# Fitting a minibinder to a GyrI-like domain

This site posed a problem of mixed chemistry. The target, a GyrI-like small molecule binding domain-containing protein from Erysipelotrichaceae, presented hydrophobic side chains on its strands and helices, with charged and polar groups among them. A binder had to cover the greasy surface without stranding those groups away from water or hydrogen-bond partners.

Target sequence: MKQIKITEHESIVFTQLAIENIKQIQVYEFERYLQQFINRIQLQKVQTTGPLIHKLCGSTFTGQGDLLLDYILMVQSEHDTPGFETIASISLENCLRVEFCDHPRFFDLSHQKLSVYLYEHEYVSTGELYTLFYENSETCIHAVMYVPLEGASREIIQHS

Starting binder, 63 residues: MIPFFTLGTLFFVIFNQLKSMSKEEKRELKKEVTKDFPEGEDLIDFLIEGENNEPLKEFLREV

The two are predicted to dock like this:
Amino acid sequence: MKQIKITEHESIVFTQLAIENIKQIQVYEFERYLQQFINRIQLQKVQTTGPLIHKLCGSTFTGQGDLLLDYILMVQSEHDTPGFETIASISLENCLRVEFCDHPRFFDLSHQKLSVYLYEHEYVSTGELYTLFYENSETCIHAVMYVPLEGASREIIQHS
Amino acid sequence: MIPFFTLGTLFFVIFNQLKSMSKEEKRELKKEVTKDFPEGEDLIDFLIEGENNEPLKEFLREV
Repeated sequence: MKQIKITEHESIVFTQLAIENIKQIQVYEFERYLQQFINRIQLQKVQTTGPLIHKLCGSTFTGQGDLLLDYILMVQSEHDTPGFETIASISLENCLRVEFCDHPRFFDLSHQKLSVYLYEHEYVSTGELYTLFYENSETCIHAVMYVPLEGASREIIQHS
Repeated sequence: MIPFFTLGTLFFVIFNQLKSMSKEEKRELKKEVTKDFPEGEDLIDFLIEGENNEPLKEFLREV
């Protein structure tokens, strides 16, 4: 297994995003929404310029055993995407960054390592997780994760 | 389909909520998570209870 390296003070910019907001879902529902988004991208022949991006926006624990998640699914496009909600750009600064490139069976270790890292360094994250999937097959995941930390400069620019 | 959501993702998702949770809420969260992911109890104890777990930390440093 390749070593999972966490780096600090990382930045990234996403531009010309076609998105789908997914609100208040249970964990087992995520794969259905993901597949629907991928199908829409393909059906409408969106020309993408980068990886599929999952933004975990946050979670709500109801205290009754329900964990509900808010996601935004995103792709960068070469052109306008009139059938989609859009974001002109997202700029993230002061992130933790992890690159994972190995067999899918080990992918969870990157999240576990991140969680312990946040705890031990007493970092406060925003609760957001950006995951960029460059490859997602039965034999390989190539993903890059960004965790924005509190106090980071962040800019989200909307165009209508 | 490769599973996206795993035990580590679950803990990461709820990590910032832990600071605002009562002792009872943390107990219920641990119960719910360990019901579905019993192998994750060591990580839960580290993150929720503040239990020192040097073997877990050493393992995660090396991966």

Every structure and outcome here was a prediction, with no measured affinity behind it. Each mutant was built on and compared with the baseline, the best design up to that point.

## The entry to helix 1 and the loop before it

The first mutation was T6→G, just ahead of binder helix 1, where the threonine lay against target D108 and hydrogen-bonded to it. The change was computed to be strongly favorable and entered the baseline. The backbones of binder G6, L7 and T9 now bonded to D108, and that of G8 reached target S115. Removing the branched side chain probably let the helix present its unpaired amide groups to the carboxylate, a classic capping arrangement.

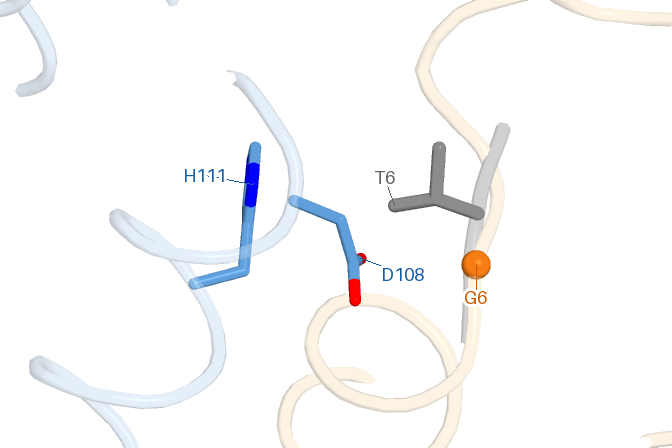
T6→G beside target D108 and H111, with the old side chain in gray, the new residue in orange and target residues in blue. Here and below, any dashes link polar atoms that lie close in one sampled model; only those that persist from model to model count as bonds in the text.

Next came P3→F, F5→I and E24→K together. In the binder's opening loop, F5 rested on target V27 and L69, while neither P3 nor E24, in helix 2, had a steady partner. This mutant was computed to be strongly unfavorable. F3 found target F30, I5 exchanged L69 for target F30 and Y71, and K24 stayed free. Binder G6 and G8 lost backbone bonds to target D108 and S115, suggesting that the repacked loop disturbed the helix entry.

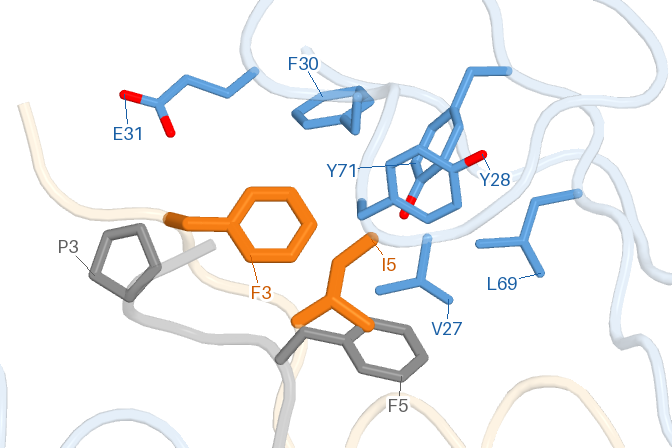
P3→F and F5→I with target V27, F30, L69 and Y71.

## Helix 3

L47→Y replaced a binder leucine lying against target S115 and Y119. The computed effect was strongly unfavorable. The tyrosine kept Y119 and hydrogen-bonded to S115 and the backbone of target V116, but binder F12 and V13 lost target L56 and L69, respectively. The larger ring may have levered helix 1 off the strands, costing more than the polar contacts repaid.

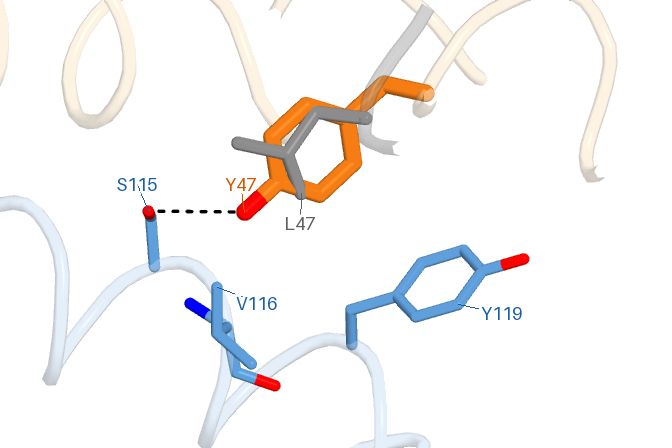
L47→Y with target S115, V116 and Y119.

## The two ends of the binder

Another mutant combined P3→F and F5→I with V63→L. Binder P3 was free, F5 touched target V27 and L69, and the terminal V63 touched target M1 while pairing backbones with target I4. The set was computed to be strongly unfavorable. L63 added target L109 and K113, but F3 only grazed V27, I5 lost L69, and helix 1 shed contacts. Losses near the binder's N terminus plausibly outweighed any gain at the tail.

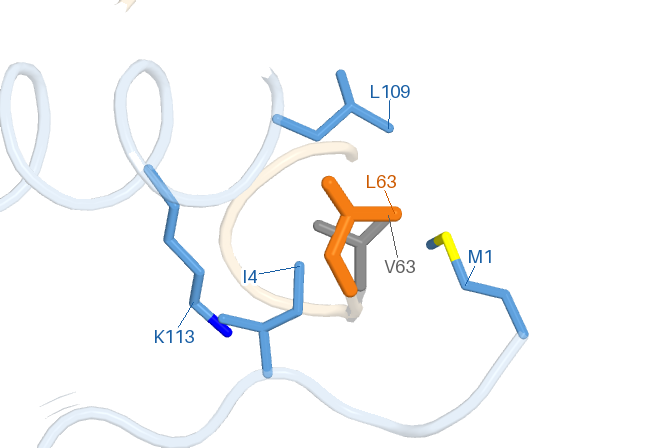
V63→L among target M1, I4, L109 and K113.

F5→L, F46→L and R61→E altered three binder regions. F5 had lain on target V27 and L69, F46 on target V116, Y119 and E120, and the backbone of R61, in helix 4, had bonded to target K113. Together they were computed to be unfavorable. Neither leucine held a steady contact, the E61 backbone bonded to target Q3, and the binder shifted, losing part of the D108 cap. Removing two aromatic supports may have let it slide, though the charge reversal could also have contributed.

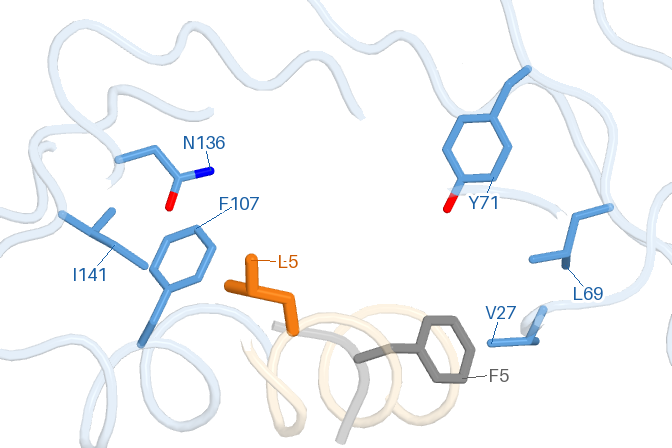
F5→L with target V27, L69, Y71 and F107.

P3→F was then joined by D42→E and L60→Y. Binder P3 and D42, in helix 3, had no steady partners, whereas L60 in helix 4 sat on target Q112, K113 and V116. Computed to be favorable, all three were carried forward. F3 settled against target V27, F30 and Y71, Y60 kept the leucine's contacts and added a hydrogen bond to Q112, and E42 remained free. Both rings looked useful, one joining an aromatic cluster and the other matching a partly polar surface, but their shares could not be separated.

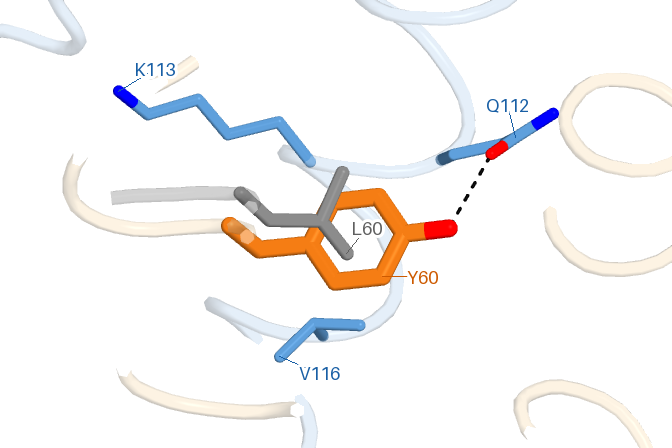
L60→Y against target Q112, K113 and V116.

On this baseline, F3→Y, F4→L and F46→L changed three binder phenylalanines. F3 occupied the target cluster around F30, F4 touched target F107 and D108, and F46 covered target V116 and Y119. The result was computed to be about neutral, and the baseline stayed. Y3 left the cluster and only brushed F107, L4 moved to target F133, and L46 kept both partners. None of these phenylalanines seemed indispensable, although opposing effects could have cancelled.

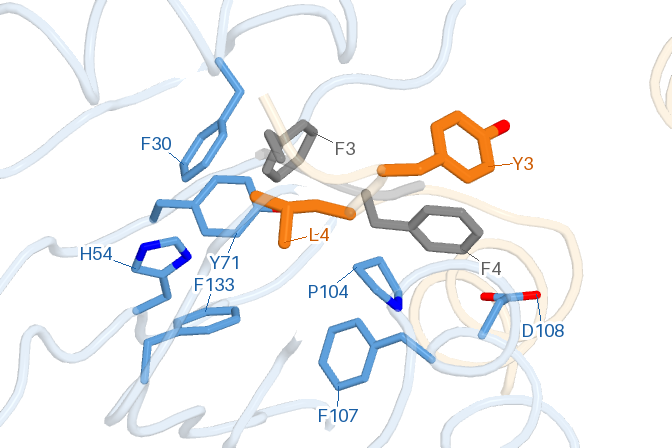
F3→Y and F4→L with target F30, Y71, F107, D108 and F133.

The following mutant carried L43→Q, F46→L and Y60→F. Binder L43 touched target Q112, F46 lay on target V116 and Y119, and Y60 hydrogen-bonded to Q112. This combination was computed to be strongly unfavorable. All three positions kept their packing partners, but F60 lacked the bond to Q112, and binder F3 lost target V27. The missing hydroxyl, or the cost of placing a polar amide at position 43, could have been responsible.

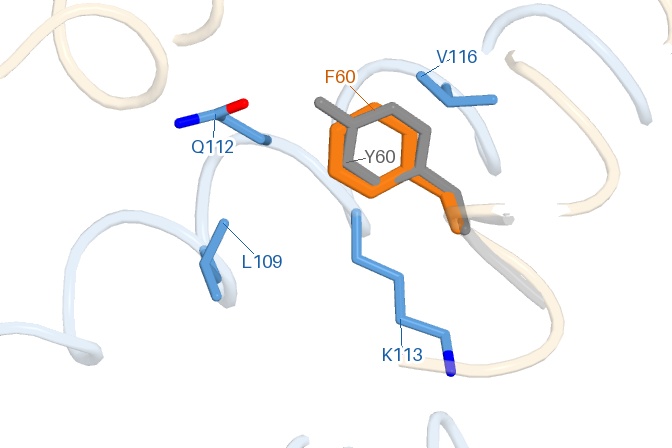
Y60→F with target L109, Q112, K113 and V116.

F4→P, made alone, removed the binder ring that touched target F107 and D108. It was computed to make little difference and was not kept. Proline sat against target F107 and I141, while its neighbors lost some contacts, including that of binder F5 with target L69. A compact nonpolar residue apparently sufficed here.

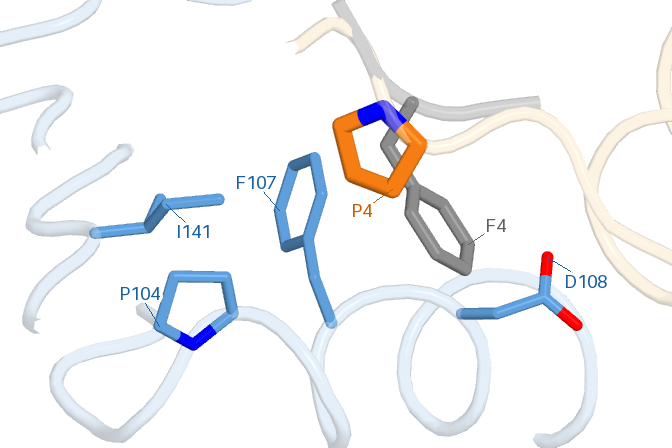
F4→P with target P104, F107, D108 and I141.

F4→Y came with Y60→D and E62→L. Binder F4 had touched target F107 and D108, Y60 had covered target Q112, K113 and V116, and E62 had scarcely reached target Q3. The computed outcome was strongly unfavorable. The mutant could not be placed reliably on the target, so no contacts explained it. One suspect was the short, charged aspartate replacing a broad ring over V116.

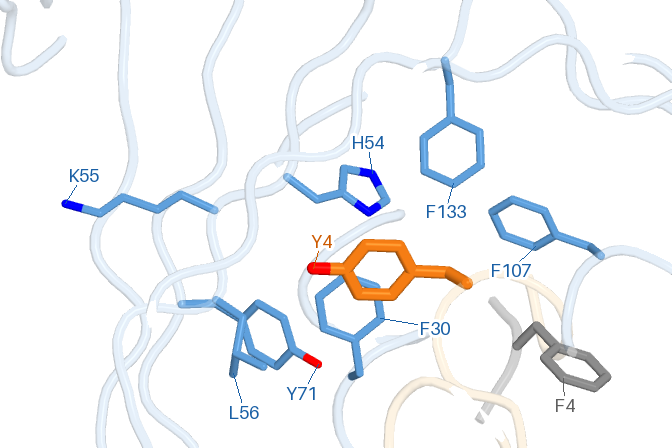
F4→Y with target F30, H54, Y71, F107 and F133.

## The edges of the interface

I2→R and N16→I were made together. Binder I2 nestled against target P104, S137 and E138, with a backbone bond to target N136, while N16, late in helix 1, bonded to the backbone of target S125. The pair was computed to be strongly unfavorable. R2 found no steady partner despite the acidic E138, and I16 touched target G127 without the S125 bond. Either loss might have loosened the binder, whose F3 and F5 also gave up contacts.

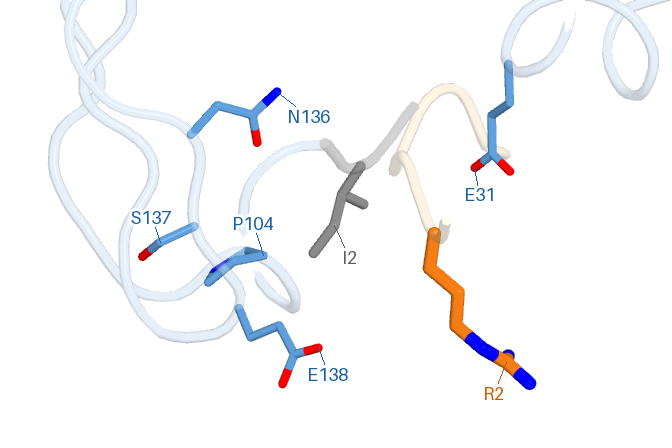
I2→R with target P104, N136, S137 and E138.

In binder helix 3, L43→F enlarged a side chain that touched target Q112. The swap was computed to be essentially neutral, leaving the baseline unchanged. The ring also reached target V116, but binder V13 lost target L69, so added packing in one place may have been offset in another.

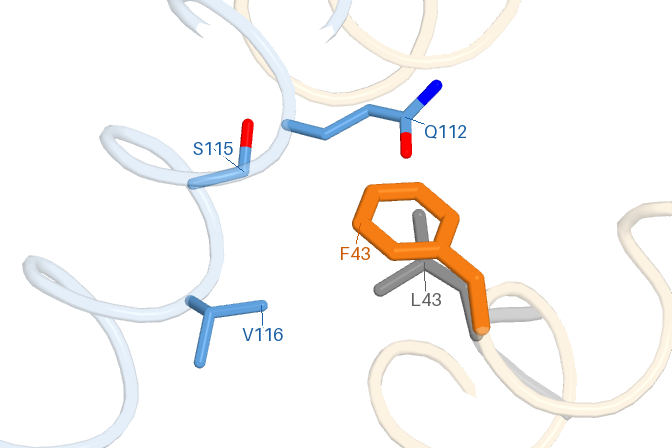
L43→F with target Q112, S115 and V116.

M1→V shortened the binder's first residue, which lay against target L34, I38 and N136. No appreciable change was computed, and methionine stayed. Valine kept L34 and I38 without N136, suggesting that a smaller hydrophobic group could serve this patch equally well.

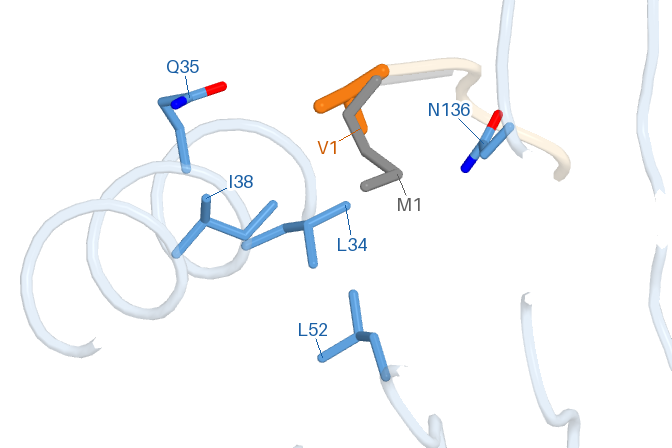
M1→V with target L34, I38 and N136.

F4→I was paired with N16→E, replacing the binder ring on target F107 and D108 and the amide bonded to the backbone of target S125. This mutant was computed to be favorable and became the baseline. Binder I4 fitted against target P104 and F107, while E16 kept the S125 bond and added target V124. Binder G6 regained target D108, and F12 regained target L56. Helix 1 seemed better seated at both ends, though neither mutation could be credited alone.

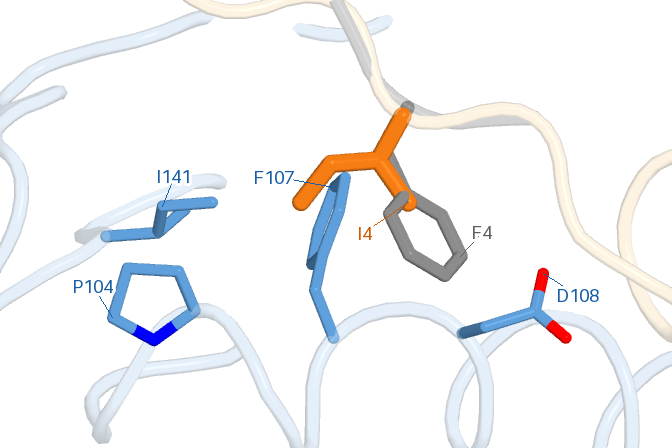
F4→I with target P104, F107, D108 and I141.

M1→N, I14→A and E28→K followed. Binder M1 touched target I38, I14 in helix 1 touched target F61, and E28 in helix 2 had no steady partner. The trio was computed to be unfavorable. N1 traded I38 for a backbone pairing with target N136, A14 still met F61, and K28 stayed free. Less buried hydrophobic surface was a plausible cause, along with the renewed loss of the G6 bond to target D108 and the F12 contact with target L56.

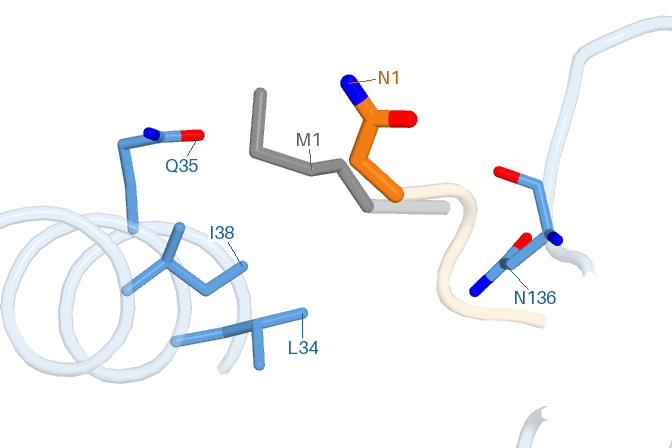
M1→N with target L34, Q35, I38 and N136.

## The loop and tail contacts

F5→I was now made by itself, where the binder's ring spanned target V27 and L69. It was computed to be strongly unfavorable. Isoleucine held only V27, and binder M1 and I2 lost contacts as well. The long, flat ring probably positioned the whole loop, since F4→P had lost the L69 contact without a penalty. This also fitted the earlier mutants bearing isoleucine or leucine at position 5.

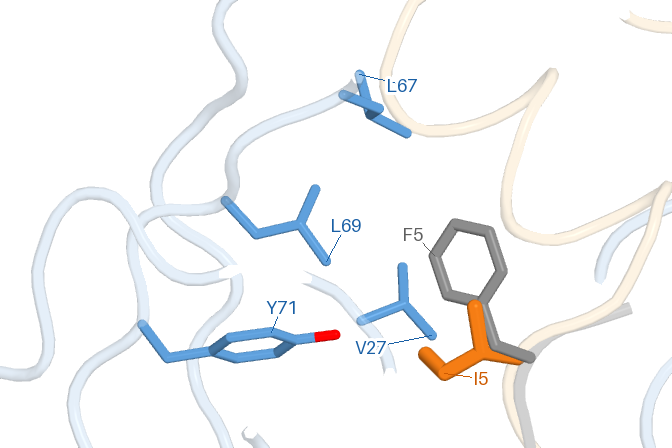
F5→I with target V27, L67, L69 and Y71.

V63→L was likewise made alone. The binder's last valine touched target M1, I4 and L109, with backbone bonds to target I4 and K113. Computed to be about neutral, the mutation was not retained. Leucine preserved everything except the K113 bond, so the tail appeared to accept either aliphatic residue.

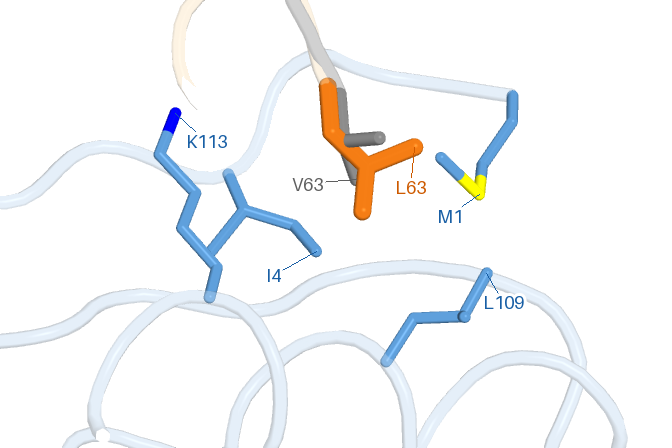
V63→L beside target M1, I4, L109 and K113.

## The turn between helices 2 and 3

G40→Y put a large ring on a binder glycine that had no steady target contact. The effect was computed to be strongly unfavorable. Binder Y40 and F11 both met target Q112, but G6 and T9 lost their backbone bonds to target D108. The added bulk may have crowded the helix entry, or the turn may have needed glycine's backbone freedom.

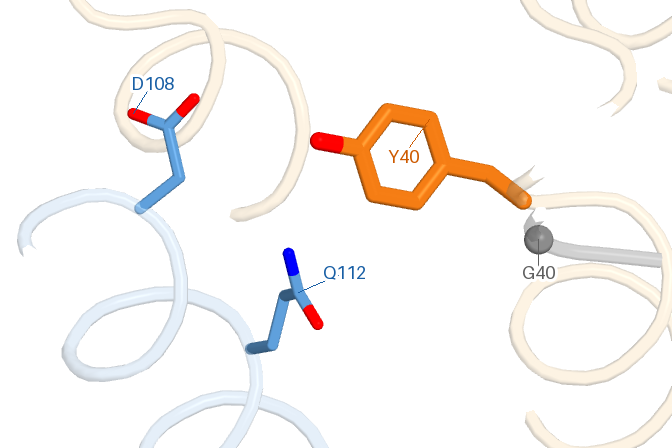
G40→Y with target D108 and Q112.

G40→Y also appeared with D36→L and D45→E in the flanking binder helices, where neither aspartate had a steady partner. This set was computed to be strongly unfavorable too. L36 and E45 stayed free, Y40 only skimmed target Q112, and binder G6 again lost its bond to target D108. Given its effect alone, the tyrosine was the likeliest cause.

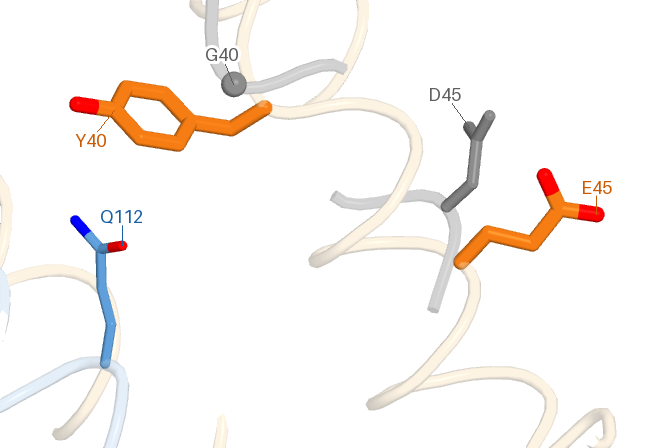
G40→Y and D45→E with target Q112.

## The interface as a whole

The best design carried P3→F, F4→I, T6→G, N16→E, D42→E and L60→Y. Relative to the start it was computed to be strongly favorable, and its interface was predicted with confidence.

Final sequence: MIFIFGLGTLFFVIFEQLKSMSKEEKRELKKEVTKDFPEGEELIDFLIEGENNEPLKEFYREV

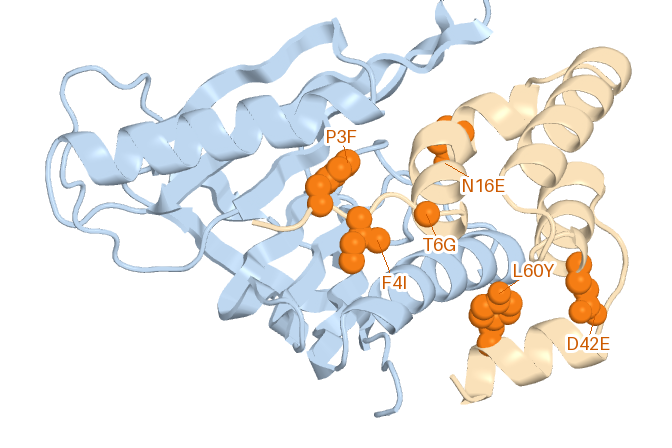
The final complex, with the target in pale blue, the binder in pale orange and side chains that differ from the start as orange spheres.

The predictions favored a binder that offered the backbone of residues 6 to 9 to target D108, with glycine at position 6. Ahead of that cap they favored a hydrophobic loop, above all phenylalanine at 5 across target V27 and L69, accompanied by isoleucine at 2 and phenylalanine at 3. Positions 1 and 4 accepted smaller nonpolar residues. Along helix 1, binder F12, V13, I14 and F15 supplied hydrophobic packing, and a polar side chain at 16 reached the backbone of target S125.

Against the target helix running through Q112, V116 and Y119, the models favored nonpolar residues at binder 43 and 46, leucine at 47, and a tyrosine at 60 that both packed and hydrogen-bonded. An aliphatic residue at 63 paired backbones with target I4. The clearest things to avoid were isoleucine at 5 and tyrosine at 40 or 47, while arginine at 2, isoleucine at 16, glutamine at 43 and aspartate at 60 were suspect only from combinations. New contacts were generally not predicted to help when they came with a poorer seating of the opening loop and helix 1.